# Side-chain swaps in an antibody against a DUF2690 protein

The target, a DUF2690 domain-containing protein from Carbonactinospora thermoautotrophica: MLAALTLPLTGSVLVSPAAQAGTTATCHAASCHGKDPNLTGCARDARTVKTAYADDLKIELRYSPTCQAAWGRISNGAVEDEVQIQRSDGASFPRTAITSGHDAYTPMVNDAGYTARACGWEYSWINSSACTGWY

The starting antibody Fv: VH: QVQLVESGGGLVQPGGSLRLSCAASGFTVSSFAMSWVRQAPGKGLEWVSAISKSGRYIYYADSVKGRFTISRDNSKNTLYLQMNSLRAEDTAVYYCARHPDRRPGGPKTGVWGQGTLVTVSS VL: QSALTQPASVSGSPGQSITISCTGTSSNIGVGHFVSWYQQHPGKAPKLMIYGVSHRPSGVSNRFSGSKSGNTASLTISGLQAGDEADYYCSSFDFSLGSNVFGTGTKVEIK

A model of the two together, with the target as the first chain:
């Protein structure tokens, strides 16, 4: 058995920040606000907590327990389809558009002490839109 | 080969009704956004109605809302436009159209029928 | 239904390039990438020439190109040929209406 030295170092595990046990996340709650969930490592433990559909556009509310942060993701879309993360107190960011391929995701909101939802817009030939429930 | 064929047009008095049909072949009508577009004689094009792939989202032009109903019958692979309370200004050639799929790998062709003439006249 | 504004006609000589403008608003052309162009010969159904501002469907000549800047979309036809003489309509999704709108149409004449 090769020791988990194949793992490590987070600090030792995979990356230098040791702030969050068993993850490479570089932010938590407020320090995640407005940041990219992949670049911060928050996406690694994320789960989809709510789903909605605008026609064929899949809209997911993603949540990282380690980061206590949420963001929106859309898939099965086309260029110009959009997604937006919205927080219960009105915080949000401009809509994120698909610029290539068929997927996009938003910046994170600090979700510690808040609820959030994701909204999506499918711009085929009819305005189709939906929001997830709040989480 | 992909084809759309409209039928059901004709001469009708004001206040009358017609149902237009658009028979699709070479593809499944419920897999695409579909539209009805009309063109009055000597005039430009006007979007009349559209239905999304899921059927959940439907558009009507303000001039036809409450009088026209778009629908489709997947077992017959056919799009319909039920036109009630017809007016002289509804006189036009009516086209059905299949819109391209904007997603990667989907068909990038728009497909239109040849049109069917509706004349609303006393 | 609101219309996008196009010139009534544009003319050019065989082999030349012409450009057809299509002017809308910030609720349609200005905000989105859902601009289409249709060619219609007399007595025929429209044919899709450009979608998504600049994409050509299969079977459409690369002599046709689309672009936009601000609230104005453009269709350029290079190497004009007699078969290009037709009516041309732009269309855009209008986010305030929640649907597409057509332009007023442009007749292309080959002199």
């Amino acid at each position: 058995m090769l020791a988990a030295l194949t793992l490590p170092l987070t600090g030792s595990v995979l990356v230098s920040p040791a702030a969050q046990a068993g993850t490479t996340a570089t932010c938590h709650a407020a320090s995640c606000h407005g940041k990219d969930p992949n670049l911060t490592g928050c996406a690694r433990d994320a789960r989809t907590v709510k789903t909605a559909y605008a026609d064929d556009l899949k809209i997911e509310l993603r949540y990282s327990p380690t980061c206590q942060a949420a963001w929106g993701r859309i898939s099965n879309g086309a260029v110009e389809d959009e997604v937006q993360i919205q927080r219960s107190d009105g915080a949000s960011f401009p809509r994120t558009a698909i610029t290539s391929g068929h997927d996009a995701y938003t910046p994170m909101v600090n979700d510690a002490g808040y609820t959030a939802r994701a909204c999506g817009w499918e711009y085929s030939w009819i305005n189709s839109s939906a929001c997830t429930g709040w989480y | 080969q992909v084809q759309l064929v409209e039928s059901g047009g004709g001469l009708v008095q004001p206040g009358g009704s017609l149902r237009l049909s658009c028979a699709a072949s070479g593809f499944t009508v419920s897999s695409f956004a579909m539209s009805w577009v009309r063109q009055a004689p000597g005039k430009g094009l006007e979007w009349v109605s559209a239905i999304s792939k899921s059927g959940r989202y439907i558009y009507y032009a303000d001039s036809v809302k409450g009088r026209f109903t778009i629908s489709r019958d997947n077992s017959k692979n056919t799009l319909y436009l039920q036109m009630n309370s017809l007016r002289a200004e509804d006189t036009a050639v009516y086209y059905c159209a299949r819109h391209p799929d904007r997603r990667p790998g989907g068909p990038k062709t728009g497909v239109w029928g040849q049109g069917t003439l509706v004349t609303v006249s006393s | 239904q609101s219309a996008l504004t196009q010139p009534a006609s544009v003319s050019g000589s065989p082999g030349q390039s012409i450009t057809i403008s299509c002017t809308g608003t910030s609720s349609n052309i200005g905000v989105g990438h859902f601009v289409s162009w249709y060619q219609q010969h007399p007595g025929k159904a429209p044919k899709l020439m450009i979608y998504g501002v600049s994409h050509r469907p299969s079977g459409v000549s690369n002599r046709f190109s689309g672009s936009k800047s601000g609230n104005t979309a453009s269709l350029t036809i290079s190497g004009l040929q007699a078969g290009d003489e037709a009516d041309y309509y732009c269309s855009s999704f209008d986010f305030s209406l929640g649907s597409n709108v057509f332009g007023t149409g442009t007749k292309v004449e080959i002199k």

Antibody residues are labelled HC (heavy chain) or LC (light chain) and numbered sequentially along each chain, not by an antibody scheme. All structures and binding outcomes here come from a model, and none is measured.

The target site combines the acidic Asp55, Asp56, Glu80 and Asp81 with a loop bearing the hydrophobic Tyr123, Trp125 and Ile126. Initially, CDR-H2 meets the Asp55 region, while CDR-H3 and the light chain share the hydrophobic loop and its neighbours. Each variant is built on the best design so far, the current lead, and compared with it.

## Variant 1: HC Pro100Lys, HC Arg103Lys

HC Pro100 rests on target Trp125, and HC Arg103 lies along target Asn76 and Gly77. With lysine at both positions, predicted binding is much weaker. No reliable pose emerges, but losing proline may loosen CDR-H3, and lysine lacks arginine's flat guanidinium group.

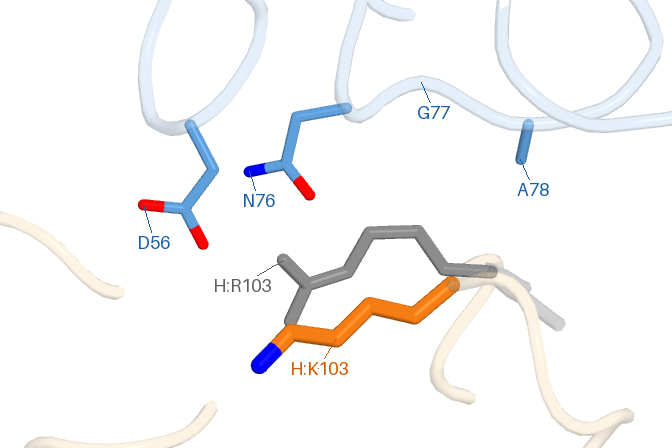
HC Arg103Lys is overlaid on the earlier pose, with the old side chain gray, the new one orange, and target Asp56, Asn76, Gly77 and Ala78 blue. The close-ups each come from a single predicted structure, whose polar contacts are dashed; only those that persist from model to model count as bonds in the text.

## Variant 2: HC Ser52Tyr, LC His33Arg

Tyrosine replaces HC Ser52, which hydrogen-bonds to target Asp55, and arginine replaces LC His33, which contacts target Glu80. Predicted affinity falls sharply. The model cannot place this antibody with confidence; possibly a ring does not fit in the serine's space.

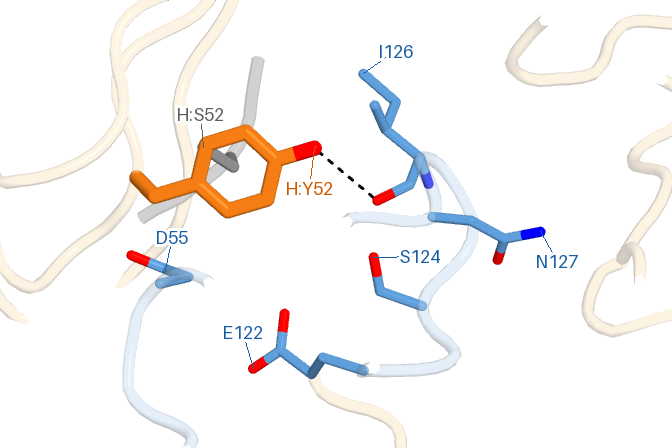
HC Ser52Tyr is shown with target Asp55, Glu122 and Ile126.

## Variant 3: HC Ser52Phe, LC Gly32Asn

HC Ser52, the partner of target Asp55, becomes phenylalanine, while LC Gly32, which grazes target Glu80, becomes asparagine. The pair is predicted to be strongly deleterious. The pose is again uncertain, and the recurring ring at HC 52 suggests crowding.

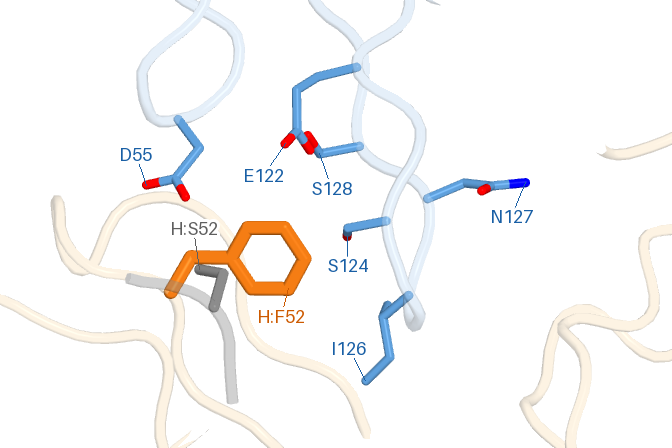
HC Ser52Phe appears with target Asp55, Ile126 and Ser128.

## Variant 4: HC Arg56Leu, HC Arg103Glu, HC Pro104Ile

Before these swaps, HC Arg56 brushes target Tyr53, HC Arg103 contacts target Asn76 and Gly77, and HC Pro104 leans on target His102. The modelled interface deteriorates severely. Without a dependable pose the cause is unclear, though trading away two positive charges and adding a negative one probably suits this acidic site poorly.

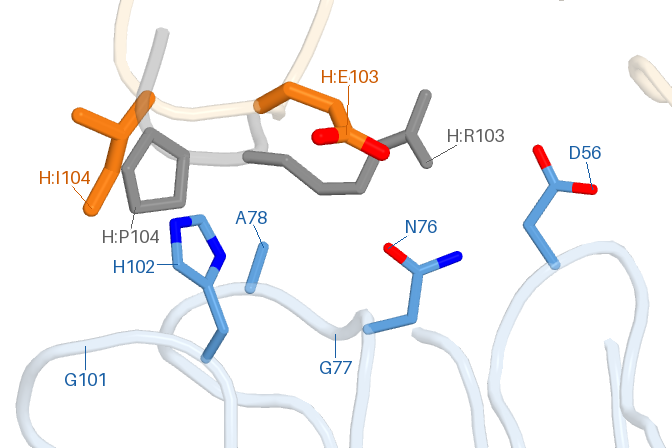
HC Arg103Glu and HC Pro104Ile are drawn with target Asp56, Asn76 and His102.

## Variant 5: LC Phe34Leu, LC Phe93Tyr

LC Phe34, against target Tyr123, becomes leucine, and LC Phe93, against target Asn127, gains a hydroxyl. Predicted affinity decreases. The new contacts cannot be trusted, but leucine may cover the target loop less well than a ring does.

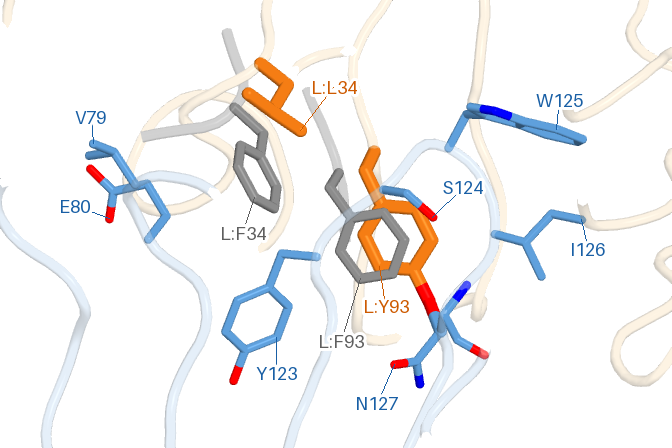
LC Phe34Leu and LC Phe93Tyr are shown with target Tyr123, Trp125 and Asn127.

## Variant 6: HC Tyr57Trp, HC Arg103Val

HC Tyr57 covers target Ala54, Asp55 and Ser128 and hydrogen-bonds to the Ser129 backbone. It becomes tryptophan, while HC Arg103, beside target Asn76 and Gly77, becomes valine. Predicted binding is far weaker. No convincing pose is available to separate the two effects.

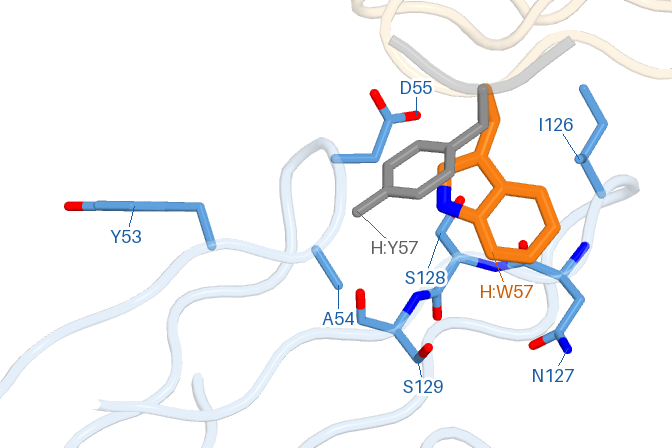
HC Tyr57Trp is overlaid on the earlier pose with target Ala54, Asp55, Ser128 and Ser129.

## Variant 7: HC Tyr57Trp, LC His55Tyr

Tryptophan again replaces HC Tyr57 over target Ala54, Asp55 and Ser128, now with tyrosine replacing LC His55, which has no stable target contact. Predicted affinity rises, and this variant becomes the current lead.

The larger ring gives up the bond to target Ser129 but reaches Ile126, plausibly burying more hydrophobic surface. LC Tyr55 makes no lasting contact, while HC Arg103 gains a salt bridge to target Asp81. In hindsight, HC Arg103Val is the likelier culprit in variant 6.

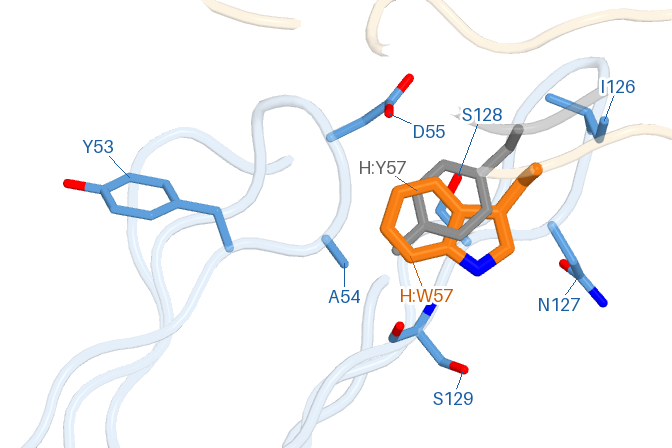
HC Tyr57Trp appears with target Ala54, Asp55, Ile126 and Ser128.

## Variant 8: HC Tyr59Phe, HC Pro100Ala

HC Tyr59, touching target Ile126, loses its hydroxyl, and HC Pro100, on target Trp125, becomes alanine. Predicted affinity decreases steeply. The pose is unresolved, but together with variant 1 this hints that proline shapes CDR-H3 against target Trp125.

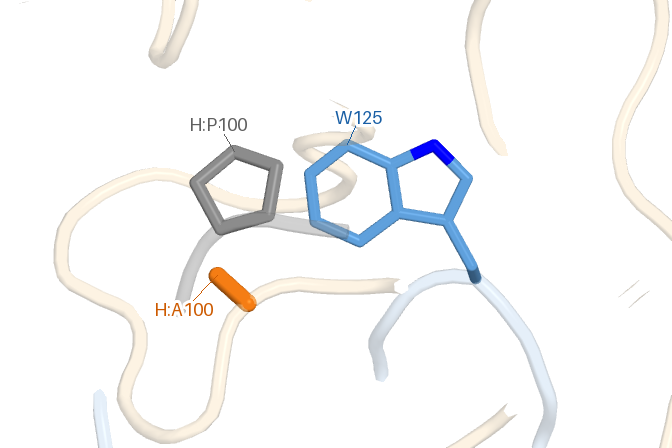
HC Pro100Ala is overlaid on the earlier pose beside target Trp125.

## Variant 9: HC Ala33Glu, LC Phe95Ile

Glutamate replaces HC Ala33, which has no consistent target contact, and isoleucine replaces LC Phe95, which touches target Tyr123. The modelled interface improves, and both swaps enter the current lead.

HC Glu33 hydrogen-bonds to target Ser124, while LC Ile95 loses steady contact. HC His99 gains a hydrogen bond to target Trp125, and HC Arg102 recovers links to target Asp81 and the Tyr123 backbone that variant 7 lacks. This polar network may outweigh the lost aromatic packing.

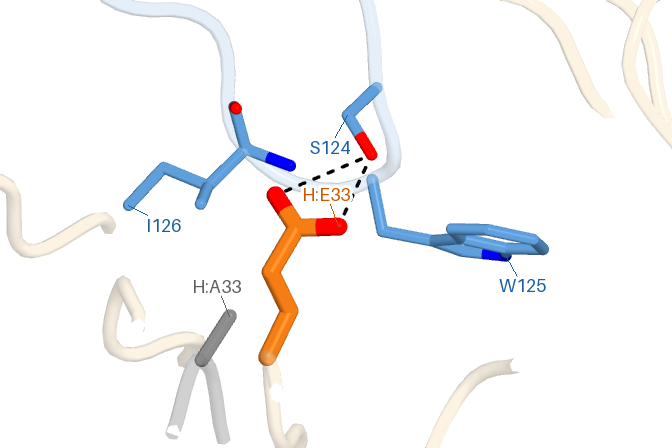
HC Ala33Glu is drawn with target Ser124, Trp125 and Ile126.

## Variant 10: HC Ser52Ile, LC Tyr55Asp

HC Ser52, bonded to target Asp55, becomes isoleucine, and LC Tyr55, skimming target Val79, becomes aspartate. The result is much weaker predicted binding.

HC Ile52 touches target Asp55 and Ile126 without the hydrogen bond, and LC Asp55 has no stable partner. HC Trp57 loses its packing against target Ala54 and Asp55, suggesting that the branched side chain displaces it.

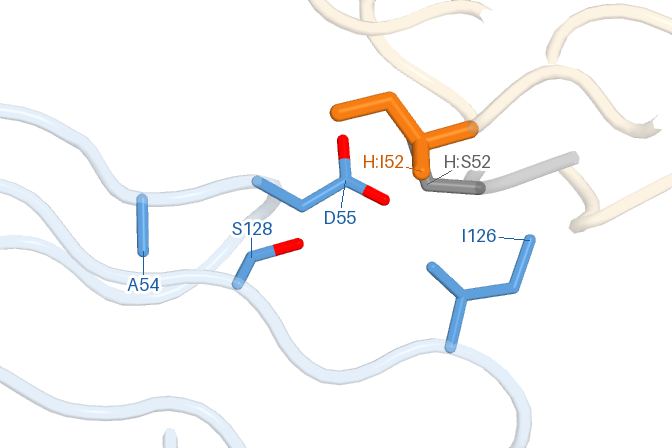
HC Ser52Ile is shown with target Ala54, Asp55 and Ile126.

## Variant 11: HC Arg102Lys, LC Asn100His

HC Arg102 forms a salt bridge with target Asp81 and hydrogen-bonds to Ser124 and the backbones of Val79 and Tyr123. LC Asn100 bonds to the target Trp125 backbone. Swapping them for lysine and histidine is predicted to be deleterious.

LC His100 keeps its bond, but HC Lys102 retains only packing against target Ala78. Charge alone seems insufficient: arginine can donate hydrogen bonds across a wider span than lysine.

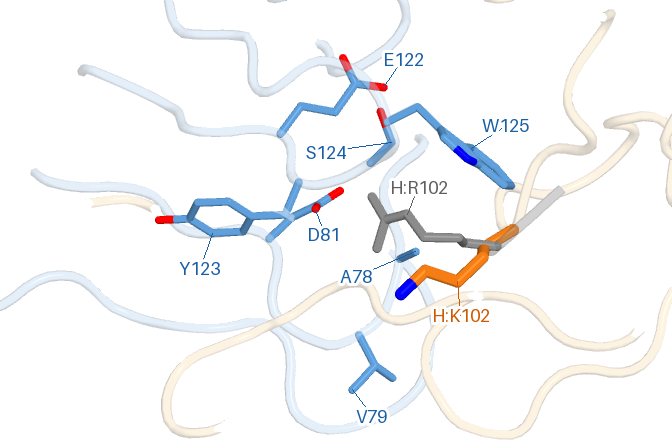
HC Arg102Lys appears with target Ala78, Val79, Asp81 and Tyr123.

## Variant 12: LC His33Tyr, LC Phe93Ser, LC Ser99Arg

Ahead of these swaps, LC His33 rests on target Tyr123, LC Phe93 meets target Asn127, and LC Ser99 has no regular contact. Predicted affinity increases, and all three swaps join the current lead.

LC Tyr33 and LC Ser93 only graze target Glu80 and Asn127, respectively, and LC Arg99 finds no steady partner. HC Ser52 now touches target Ile126, but the contacts do not clearly explain the gain.

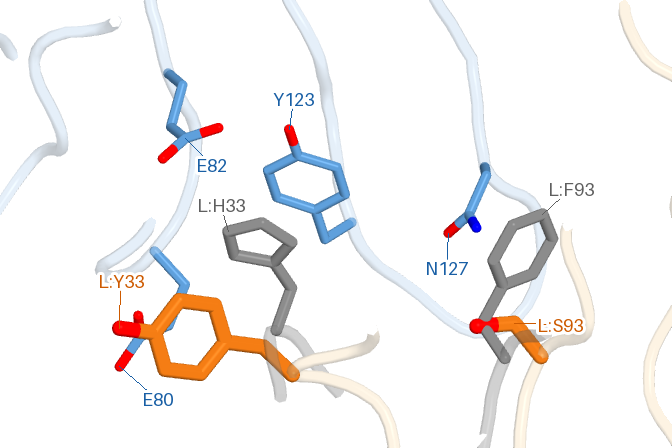
LC His33Tyr and LC Phe93Ser are drawn with target Glu80, Tyr123 and Asn127.

## Variant 13: HC Ser52Thr, HC Tyr59Phe, LC Tyr33Leu

HC Ser52, between target Asp55 and Ile126, gains a methyl group. HC Tyr59, also on target Ile126, loses its hydroxyl, and LC Tyr33, near target Glu80, becomes leucine. Predicted binding is weaker.

Both HC positions keep their contacts and LC Leu33 reaches target Tyr123, but HC Glu33 stops packing against target Ile126. Even one methyl may disturb this corner, although no swap is isolated.

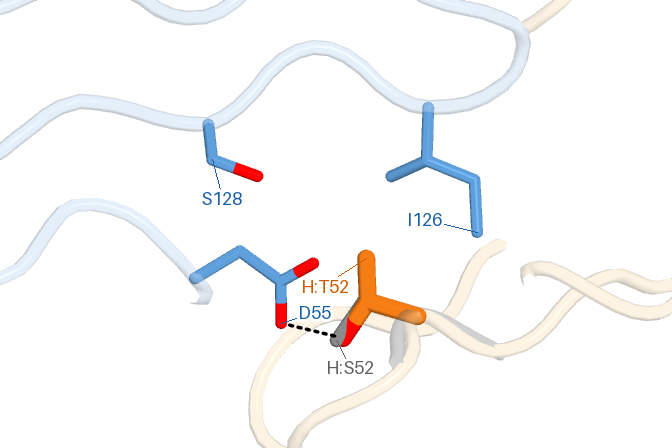
HC Ser52Thr is shown with target Asp55, Ile126 and Ser128.

## Variant 14: HC Ser52Tyr, HC Pro104Ile

Tyrosine replaces HC Ser52 beside target Asp55 and Ile126, and isoleucine replaces HC Pro104 on target Gly101 and His102. Predicted affinity falls a long way. No credible pose results; crowding at HC 52, a reshaped CDR-H3 or both could be responsible.

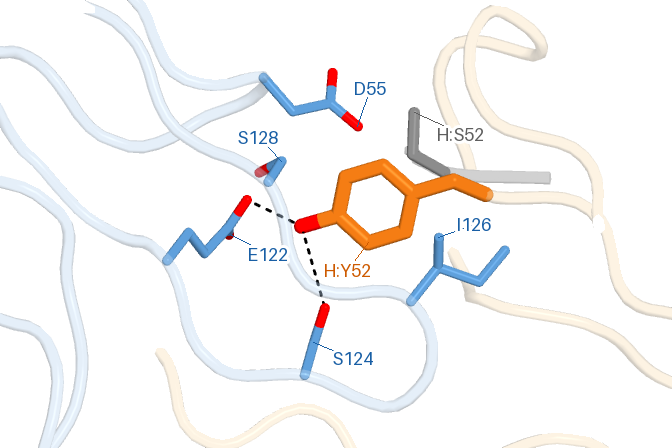
HC Ser52Tyr appears with target Asp55, Ser124 and Ile126.

## Variant 15: HC Glu33Asp, HC Tyr59Arg, LC Phe34Tyr

HC Glu33, bonded to target Ser124 and the Ile126 backbone, shortens to aspartate. HC Tyr59, on target Ile126, becomes arginine, and LC Phe34, on target Ser124 and Trp125, becomes tyrosine. The modelled interface deteriorates greatly.

HC Asp33 keeps the hydrogen bonds but sits near the like-charged target Asp55. HC Arg59 loses target Ile126, while LC Tyr34 preserves its packing. Repulsion and lost hydrophobic cover are both plausible causes.

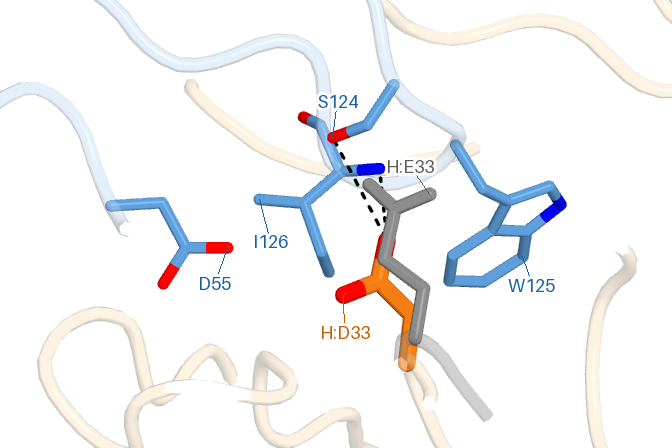
HC Glu33Asp is drawn with target Asp55, Ser124 and Ile126.

## Variant 16: LC Tyr33Arg, LC Ser93Phe

LC Tyr33, lightly touching target Glu80, becomes arginine, and LC Ser93, lightly touching target Asn127, reverts to phenylalanine. Predicted affinity decreases.

Yet LC Arg33 forms salt bridges with target Glu80 and Glu82, and LC Phe93 packs against target Asn127. These contacts do not explain the loss, though exposed salt bridges often barely repay the cost of shedding water.

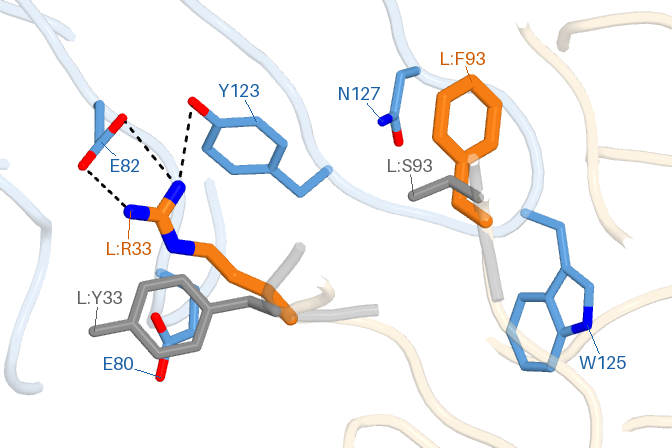
LC Tyr33Arg and LC Ser93Phe are shown with target Glu80, Glu82 and Asn127.

## The final design

Variant 12 is the best overall: VH: QVQLVESGGGLVQPGGSLRLSCAASGFTVSSFEMSWVRQAPGKGLEWVSAISKSGRWIYYADSVKGRFTISRDNSKNTLYLQMNSLRAEDTAVYYCARHPDRRPGGPKTGVWGQGTLVTVSS VL: QSALTQPASVSGSPGQSITISCTGTSSNIGVGYFVSWYQQHPGKAPKLMIYGVSYRPSGVSNRFSGSKSGNTASLTISGLQAGDEADYYCSSSDISLGRNVFGTGTKVEIK

It carries HC Ala33Glu and Tyr57Trp, plus LC His33Tyr, His55Tyr, Phe93Ser, Phe95Ile and Ser99Arg. Its predicted binding is far stronger than the starting antibody's, and its interface is modelled with confidence.

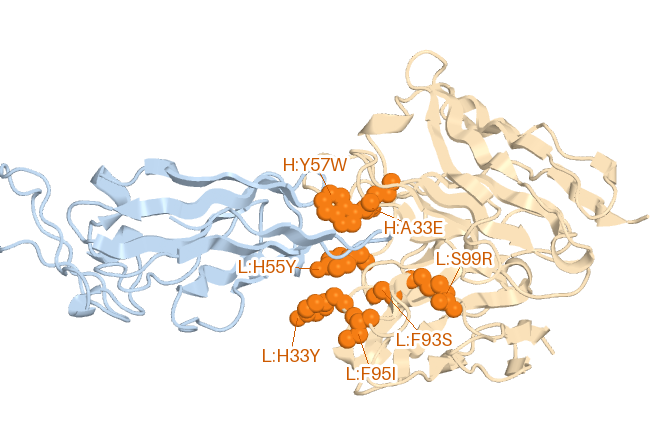
The final complex shows the target in pale blue, the antibody in pale orange and the changed side chains as orange spheres.

## What this target wants

Because the swaps come in groups, preferences at single positions are inferences. Around target Asp55, the predictions favor small hydrogen-bonding serines at HC 52 and 54, beside the positive HC Lys53. Around target Ile126, they favor aromatics at HC 57 and 59, with glutamate at HC 33 reaching target Ser124. Target Trp125 is enclosed by HC His99, HC Pro100, LC Phe34 and framework side chains, while LC Asn100 bonds to its backbone. In CDR-H3, the favored pattern is arginine at HC 102 and 103, facing target Asp81 and Asp56, with prolines at HC 100 and 104.

The predictions argue against enlarging HC Ser52, replacing those arginines or prolines, or bringing a negative charge close to target Asp55. At LC 33, 93 and 95, they give no reason to pursue extra contacts for their own sake.